# Mutating a minibinder against a Calditrichota ABC transporter ATPase

The target was an ABC transporter ATPase from Calditrichota.

Target sequence: MLDAFSDNARMWAYGFDVRLNPNQFQIVKEHLDAFCQNWQVHGKPVRGAWEMIENQIVMLVTDDDVSGCSIDSSVAVFKELKMTYGLNALDPNLVFFRSKRGIEAVSRPEFQVLVAAGEIDDDTIVFDMTCIRLGDARQGKFERPFKESWHANAFSMKTV

Starting binder sequence: MAFRFRRLSEERKRRLFRAFYRYLEREERRYRRLGLPLDYELYGLYRLFRGGDERSFRIFSKYFENHDEGSPAYQALREVYRRLQ

Here is the predicted structure of the unmutated complex.
């Protein structure tokens, strides 16, 4: 994944609330390509790239030291995608996981019901959307088993 | 108490599923009109079940097969079942 970038590259994950069809993917590609070509932090160009996972989750990376200042600039491109095209990758209440149907996105209350129903088990792959280093993603800390994720502390398996 | 979800036939579970979803719809509308939040897990059930499809029924069945019979969700299910009788 993103082979030209080091393990220390800063990454951001943005998950769309739906899987993109080909036309929607093209819109997102055009906007992200333009963003990466013109990306600057404090007036200086940064080297960045992006990758799409199964037409739903964007990984955006840079190997320049941006010290957190670039978060607002990358959010702006996703705000435009939402406002202009209805393509929403900015819902903080969504949980992303893998099922037999591919990547699924559900709200936290929905995810809690799925956990309680046994649809999510210890080995279910969940996405840690708070992952900030490409090296961590390469080492299995972005897509990881439910039991190893923050989700296992936040959501209850079958109770009493 | 006589009601135990896991003892119901599949036919009875499907009938109960449909009635339970109608109950969730009414409760969601009522709480929305009052400006009050619906119970966290009832809202999750409402959101997951609105399609009414086979997947929704399977999740409904798994959720209540082993769910805490004293929980608010199970108590609501028991009341819906009683009204079907």
């Amino acid at each position: 994944m993103l082979d030209a970038f080091s393990d220390n590259a800063r990454m951001w994950a943005y998950g769309f609330d739906v899987r993109l069809n080909p036309n929607q993917f093209q819109i997102v590609k055009e906007h992200l390509d333009a963003f990466c070509q013109n990306w600057q932090v404090h007036g200086k160009p940064v080297r960045g790239a992006w990758e799409m996972i199964e037409n739903q989750i964007v990984m955006l990376v840079t190997d320049d030291d941006v010290s957190g200042c670039s978060i607002d600039s990358s959010v702006a491109v996703f705000k435009e995608l939402k406002m202009t095209y209805g393509l929403n990758a900015l819902d903080p209440n969504l949980v992303f996981f893998r099922s037999k149907r591919g990547i699924e996105a559900v709200s936290r209350p929905e995810f809690q019901v799925l956990v309680a129903a046994g649809e999510i088990d210890d080995d279910t792959i969940v996405f840690d959307m708070t992952c900030i280093r490409l090296g961590d993603a390469r080492q299995g800390k972005f897509e990881r088993p439910f039991k190893e994720s923050w989700h296992a502390n936040a959501f209850s398996m079958k109770t009493v | 108490m006589a009601f135990r979800f896991r003892r119901l036939s599949e036919e009875r579970k499907r009938r109960l599923f449909r009635a339970f979803y109608r109950y969730l719809e009414r409760e969601e509308r009522r709480y929305r009109r009052l400006g009050l939040p619906l119970d966290y897990e009832l809202y999750g059930l409402y959101r997951l079940f609105r399609g009414g499809d086979e997947r929704s029924f399977r999740i409904f069945s798994k959720y209540f097969e082993n769910h805490d019979e004293g929980s608010p969700a199970y108590q609501a299910l028991r009341e819906v079942y009683r009204r079907l009788q």

All structures and effects on binding described here were computed, so they are a model's plausible guesses and not measurements.

## Trial 1

G44->L + I59->A changed the binder's second and third helices. G44 had grazed target P109, E110 and V113, while I59 lay against target L114 and E119. The pair was predicted to be severely damaging, and the binder could no longer be placed reliably. Leucine may have crowded a close approach to the target, while alanine was probably too short to cover target L114.

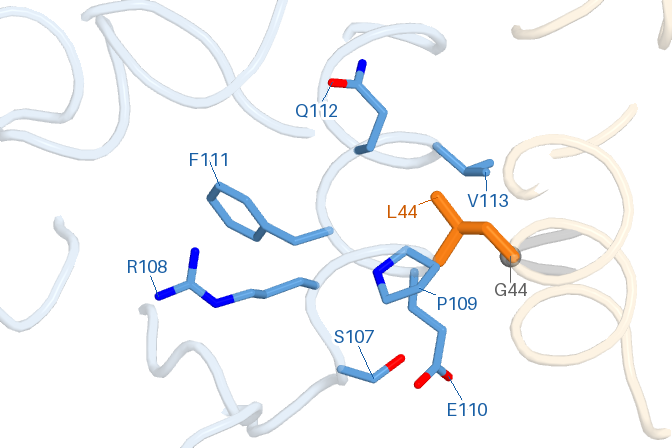
G44->L laid onto the starting pose near target P109, E110 and V113, with the old residue gray, the new one orange and target residues blue. Each close-up shows one of several predicted models, with close polar atoms joined by dashes; only those that persist from model to model count as bonds in the text.

## Trial 2

The starting design remained the template, the best design so far, and received K62->Y + Y63->F. Binder K62 had touched target A117 and formed a salt bridge with E119, and binder Y63 had covered target V113, A116 and A117. The predicted effect was very damaging, with no dependable binding mode. Phenylalanine preserved the ring at 63, so the lost charge at 62 seemed the likelier cause.

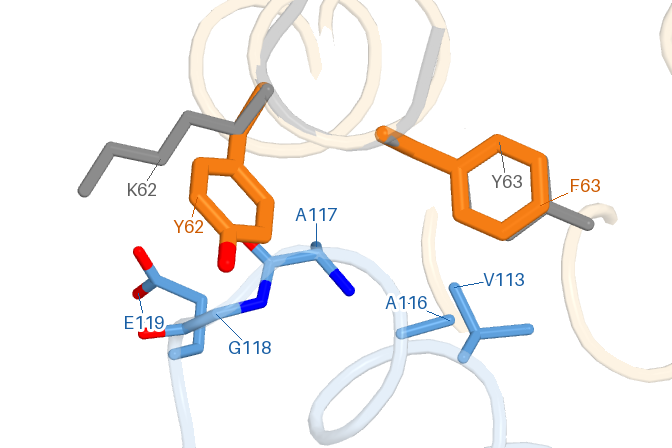
K62->Y + Y63->F laid onto the template's pose, beside target V113, A116, A117 and E119.

## Trial 3

Next came Y40->L + R47->S + L48->I + I59->K. Y40 had rested on target R108, P109 and Q112, and R47 had paired with target E110. L48 had contacted target E110, V113 and L114, and I59 target L114 and E119. The combination was predicted to be highly damaging and left the pose uncertain. Removing a salt bridge while putting a charge against a hydrophobic patch could account for that.

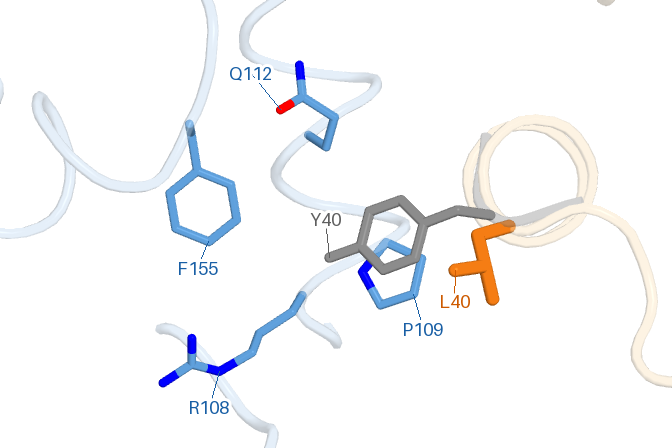
Y40->L laid onto the template's pose, near target R108, P109 and Q112.

## Trial 4

Y40->F + E41->R altered neighbours on the binder's second helix. Both had touched target Q112, with Y40 also reaching target R108 and P109. This was predicted to be damaging, though less so than the earlier trials. F40 kept target P109 and Q112, R41 found no lasting partner, and binder R47 lost its salt bridge to target E110. That indirect loss may have mattered more than the local ones.

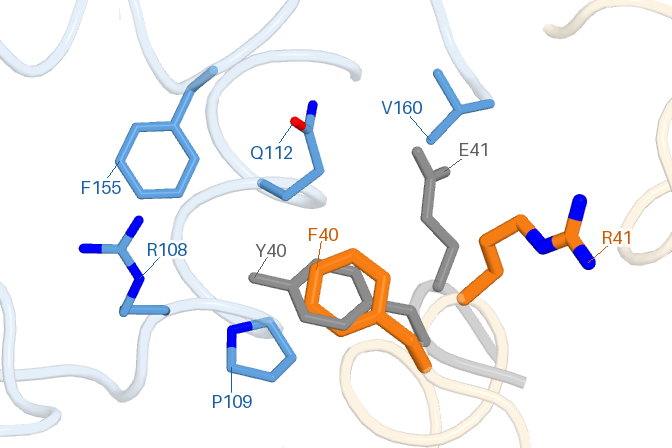
Y40->F + E41->R with target R108, P109 and Q112.

## Trial 5

In I59->Y + K62->M, both original residues had met target E119: I59 packed against it and target L114, while K62 paired with its charge and touched target A117. The mutations were predicted to be strongly damaging, and no convincing complex emerged. Methionine could not replace lysine's charge, and tyrosine may have been too bulky for the space at 59.

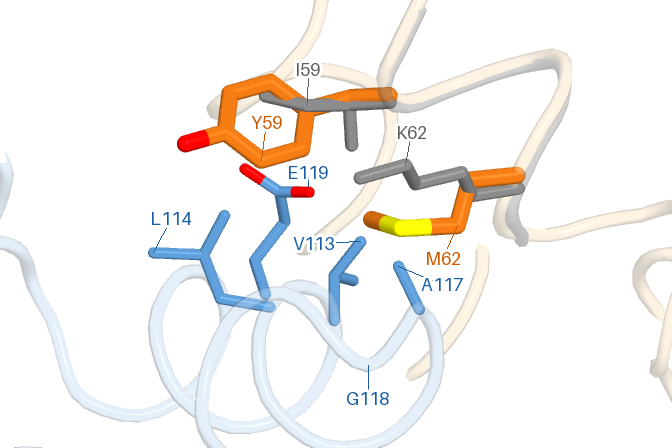
I59->Y + K62->M laid onto the template's pose, by target L114, A117 and E119.

## Trial 6

This trial combined R47->N + L48->M + R55->E + D68->L. R47 and L48 had shared target E110, with L48 also on target V113 and L114. R55 had bridged to target E104 while lying against the like-charged R101, and binder D68 had brushed target T159 and V160. The set was predicted to be severely damaging, with no settled pose. Two salt bridges were no longer possible, and the glutamate at 55 was probably repelled by target E104.

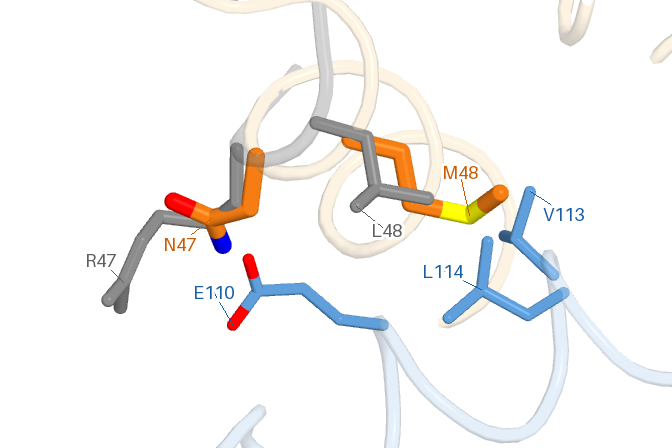
L48->M + R47->N laid onto the template's pose, against target E110, V113 and L114.

## Trial 7

Y40->E + N66->R replaced the tyrosine lying on target R108, P109 and Q112, and a third-helix asparagine that touched target K158 and shared a backbone hydrogen bond with it. The pair was predicted to be advantageous and became the template.

R66 hydrogen-bonded to the backbone of target A116 and leaned on A117. Binder E40 only skimmed target P109, and binder E41 let go of target Q112. Arginine suits the exposed carbonyls at the end of a helix, which may explain the gain, although the glutamate could also have contributed.

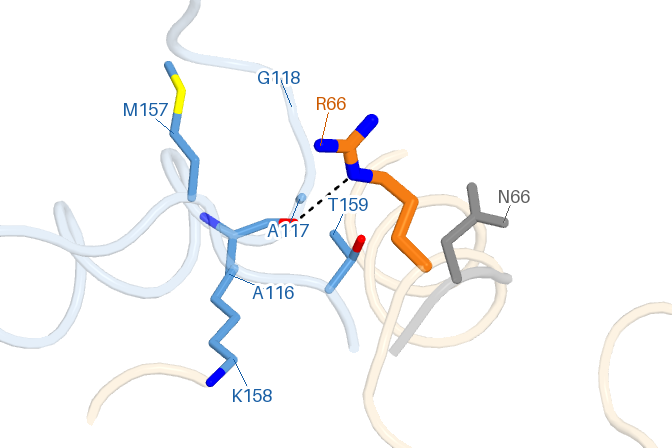
N66->R with target A116, A117 and K158.

## Trial 8

The new template received R47->A + R55->M + K62->R + R66->A. The first three residues had formed salt bridges with target E110, E104 and E119, respectively, and R66 had bonded to the backbone of target A116. The prediction was for a very damaging change, without a trustworthy pose. Only position 62 stayed positive, so the binder presumably lost much of its match to this acidic surface.

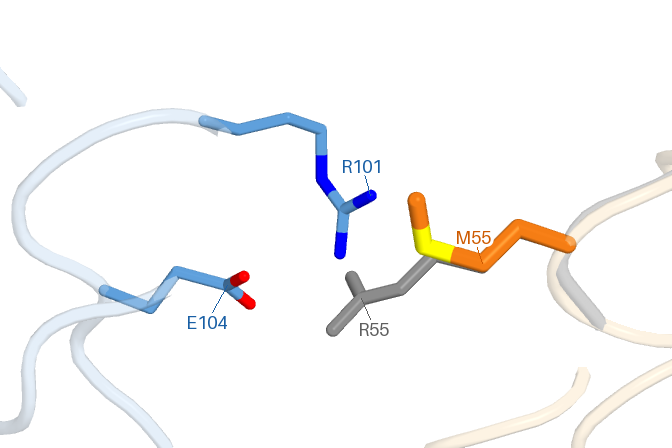
R55->M laid onto the template's pose, beside target R101 and E104.

## Trial 9

R55->W + D68->M exchanged the arginine beside target R101 and E104, and the loop aspartate lightly touching target T159 and V160. The two were predicted to be strongly damaging. W55 lay against target R101 and L114, and M68 reached target A116, but the salt bridge to target E104 was gone. Extra nonpolar contact and relief from the neighbouring positive charge apparently did not make up for it.

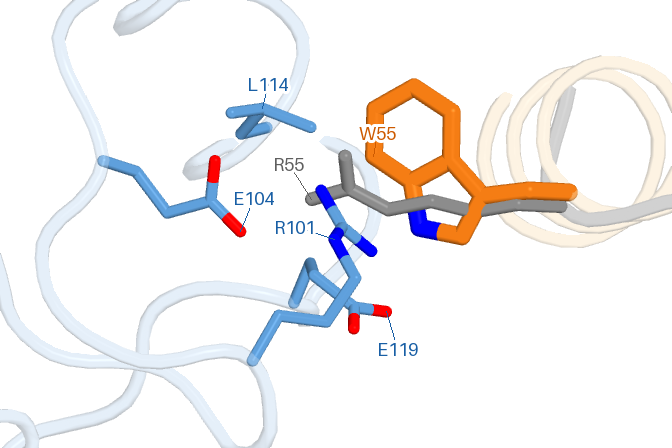
R55->W among target R101, E104, L114 and E119.

## Trial 10

L48->Q + R66->E changed the leucine seated on target E110, V113 and L114, and the arginine at target A116 and A117. This pair was predicted to be highly damaging, leaving the binder's position unresolved. Glutamine was probably too polar for the hydrophobic patch, and a glutamate side chain could not donate a hydrogen bond to the target backbone.

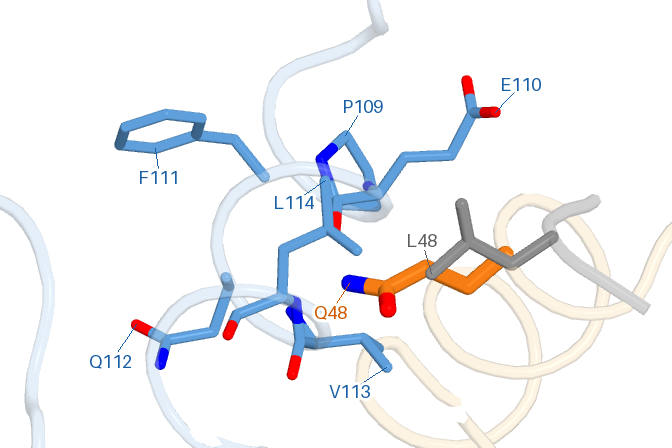
L48->Q laid onto the template's pose, over target E110, V113 and L114.

## Trial 11

L48->F + D68->Y introduced two aromatic rings. L48 had sat on target E110, V113 and L114, whereas D68 had made only glancing contact with target T159 and V160. The predicted result was severely damaging, and no reliable pose was found. Position 48 stayed hydrophobic, so its size or shape may have been the problem, though the tyrosine could not be excluded.

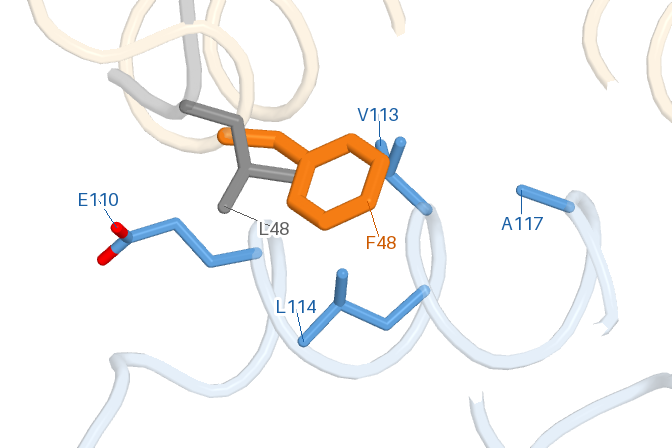
L48->F laid onto the template's pose, near target E110, V113, L114 and A117.

## Trial 12

The mutations here were E41->H + R47->A + L48->F + R66->E. E41 had just reached target V113, R47 had paired with target E110, L48 had covered target E110, V113 and L114, and R66 had held the backbone of target A116. Together they were predicted to be very damaging, with no well-defined complex. The last three had each appeared in an earlier damaging combination, and any of them might have been responsible.

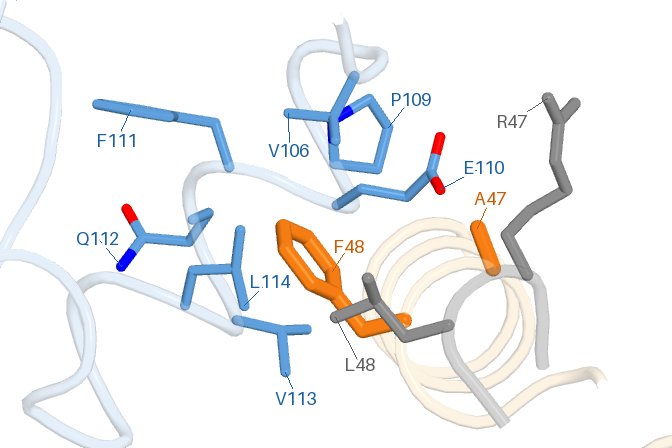
L48->F + R47->A laid onto the template's pose, by target E110, V113 and L114.

## Trial 13

R55->Y + I59->L altered successive turns of the binder's third helix, where R55 had met target R101 and E104, and I59 target L114 and E119. They were predicted to be strongly damaging, and the binder's placement became doubtful. Losing the salt bridge to target E104 was a plausible cause, but leucine's different branching could also have spoiled the fit.

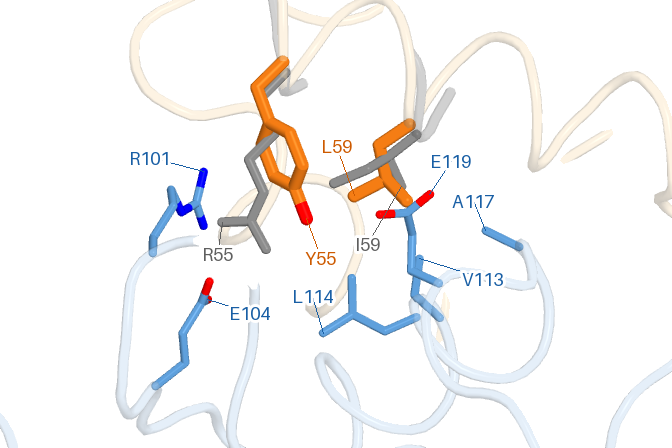
I59->L + R55->Y with target R101, E104, L114 and E119.

## Trial 14

L38->F + E40->Y + Y63->F + R66->N restored two starting residues and added two phenylalanines. L38 had no stable target contact, E40 had skimmed target P109, Y63 had covered target V113, A116 and A117, and R66 had engaged the last two. The set was predicted to be damaging.

Y40 touched target P109 and Q112 and hydrogen-bonded to the backbone of target R108. F63 kept the ring's contacts and gained a backbone hydrogen bond to target K158, N66 lay against target K158 and V160, and F38 stayed unengaged. As in trial 7, the prediction seemed to prefer E40 with R66, despite the tyrosine's broader contact.

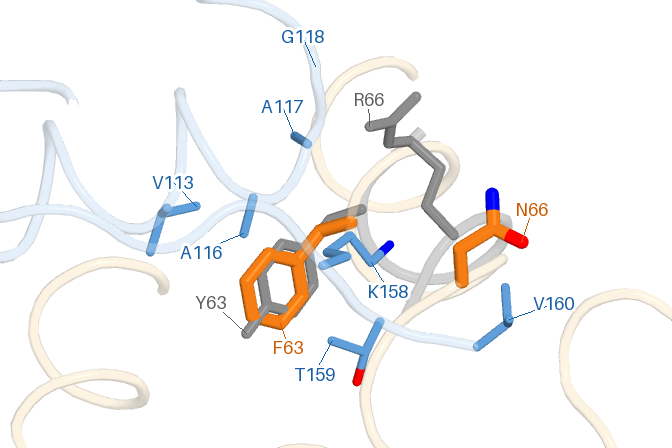
Y63->F + R66->N with target V113, A116, A117, K158 and V160.

## Trial 15

G52->Q + D68->P changed two binder loops. G52 had no persistent contact with the target, and D68 had brushed target T159 and V160. The mutations were predicted to be advantageous, and both were carried forward. Neither new residue held on to the target, so contacts did not explain the gain. Replacing glycine and introducing proline may have made the loops less flexible.

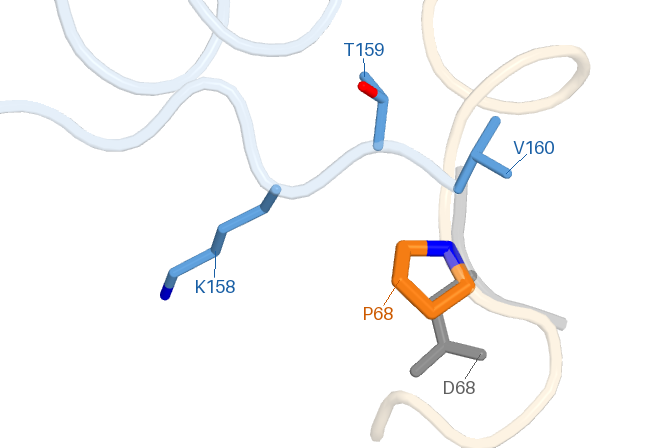
D68->P with target K158, T159 and V160.

## Trial 16

On this template, R47->S + R55->F replaced the arginines paired with target E110 and E104, respectively. The change was predicted to be severely damaging. The binder adopted a different pose, with S47 against target T130 and F55 against target V75. This suggested that one or both salt bridges had helped to specify where the binder sat.

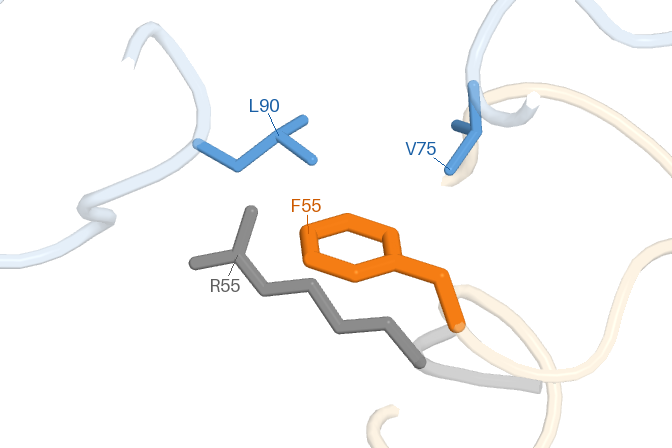
R55->F near target V75 and L90, with the template laid onto the variant's pose.

## Trial 17

R12->E + Y63->F combined a charge reversal on the binder's first helix, outside the interface, with removal of the hydroxyl from the ring covering target V113, A116 and A117. The pair was predicted to be tolerated, with essentially no change, and the template stayed as it was. E12 made no stable contact and F63 covered the same target residues, so the hydroxyl appeared dispensable on this nonpolar surface.

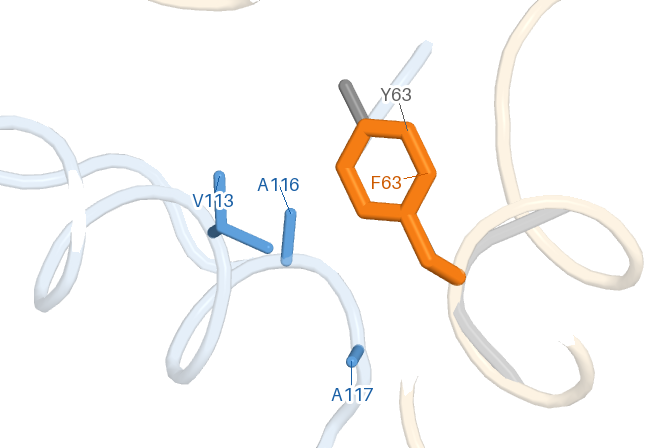
Y63->F against target V113, A116 and A117.

## Trial 18

Of the binder residues changed in L34->R + Y63->F + H67->Q + E69->P, only Y63 had consistently touched the target, at V113, A116 and A117. L34 lay in the first helix, and H67 and E69 in the loop after the third. The combination was predicted to be advantageous and was kept.

F63 retained its partners, the other three stayed off the target, and binder K62 now packed against target E119 as well as pairing with its charge. Given trial 17, the gain probably involved the mutations outside the interface, perhaps through a loop stiffened by proline.

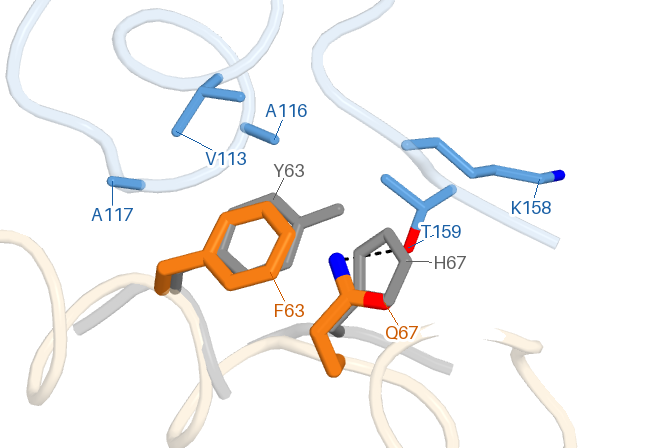
Y63->F + H67->Q with target V113, A116, A117, K158 and T159.

## The final design and what the target wants

The best design came from trial 18 and was predicted to be far better than the start. It carried L34->R + Y40->E + G52->Q + Y63->F + N66->R + H67->Q + D68->P + E69->P.

Final binder sequence: MAFRFRRLSEERKRRLFRAFYRYLEREERRYRRRGLPLDEELYGLYRLFRGQDERSFRIFSKFFERQPPGSPAYQALREVYRRLQ

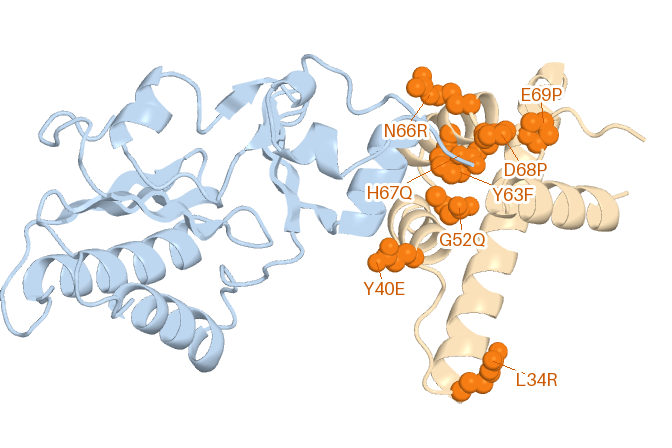
The final complex, with the target pale blue, the binder pale orange and side chains that differ from the start as orange spheres.

The predictions favored a closely fitted hydrophobic centre over the target helix bearing V113, L114, A116 and A117. On the binder, that meant leucine at 48, isoleucine at 59 and either phenylalanine or tyrosine at 63. Binder Y43 and L45, never mutated, added contacts with target P109 and V113.

Around that centre they favored positive side chains: binder R47 for target E110, R55 for target E104, and K62 with the untested R58 for target E119. Arginine at 66, reaching the backbone of target A116, was preferred together with glutamate at 40. Further predicted gains came from combinations that preserved this interface and put prolines at binder positions 68 and 69.

Every trial changed several residues, so these preferences remain inferences. The combinations to avoid, by prediction, were those that removed the salt bridges, even in exchange for more hydrophobic contact, changed the shape or polarity of binder L48 or I59, or put bulk at binder G44.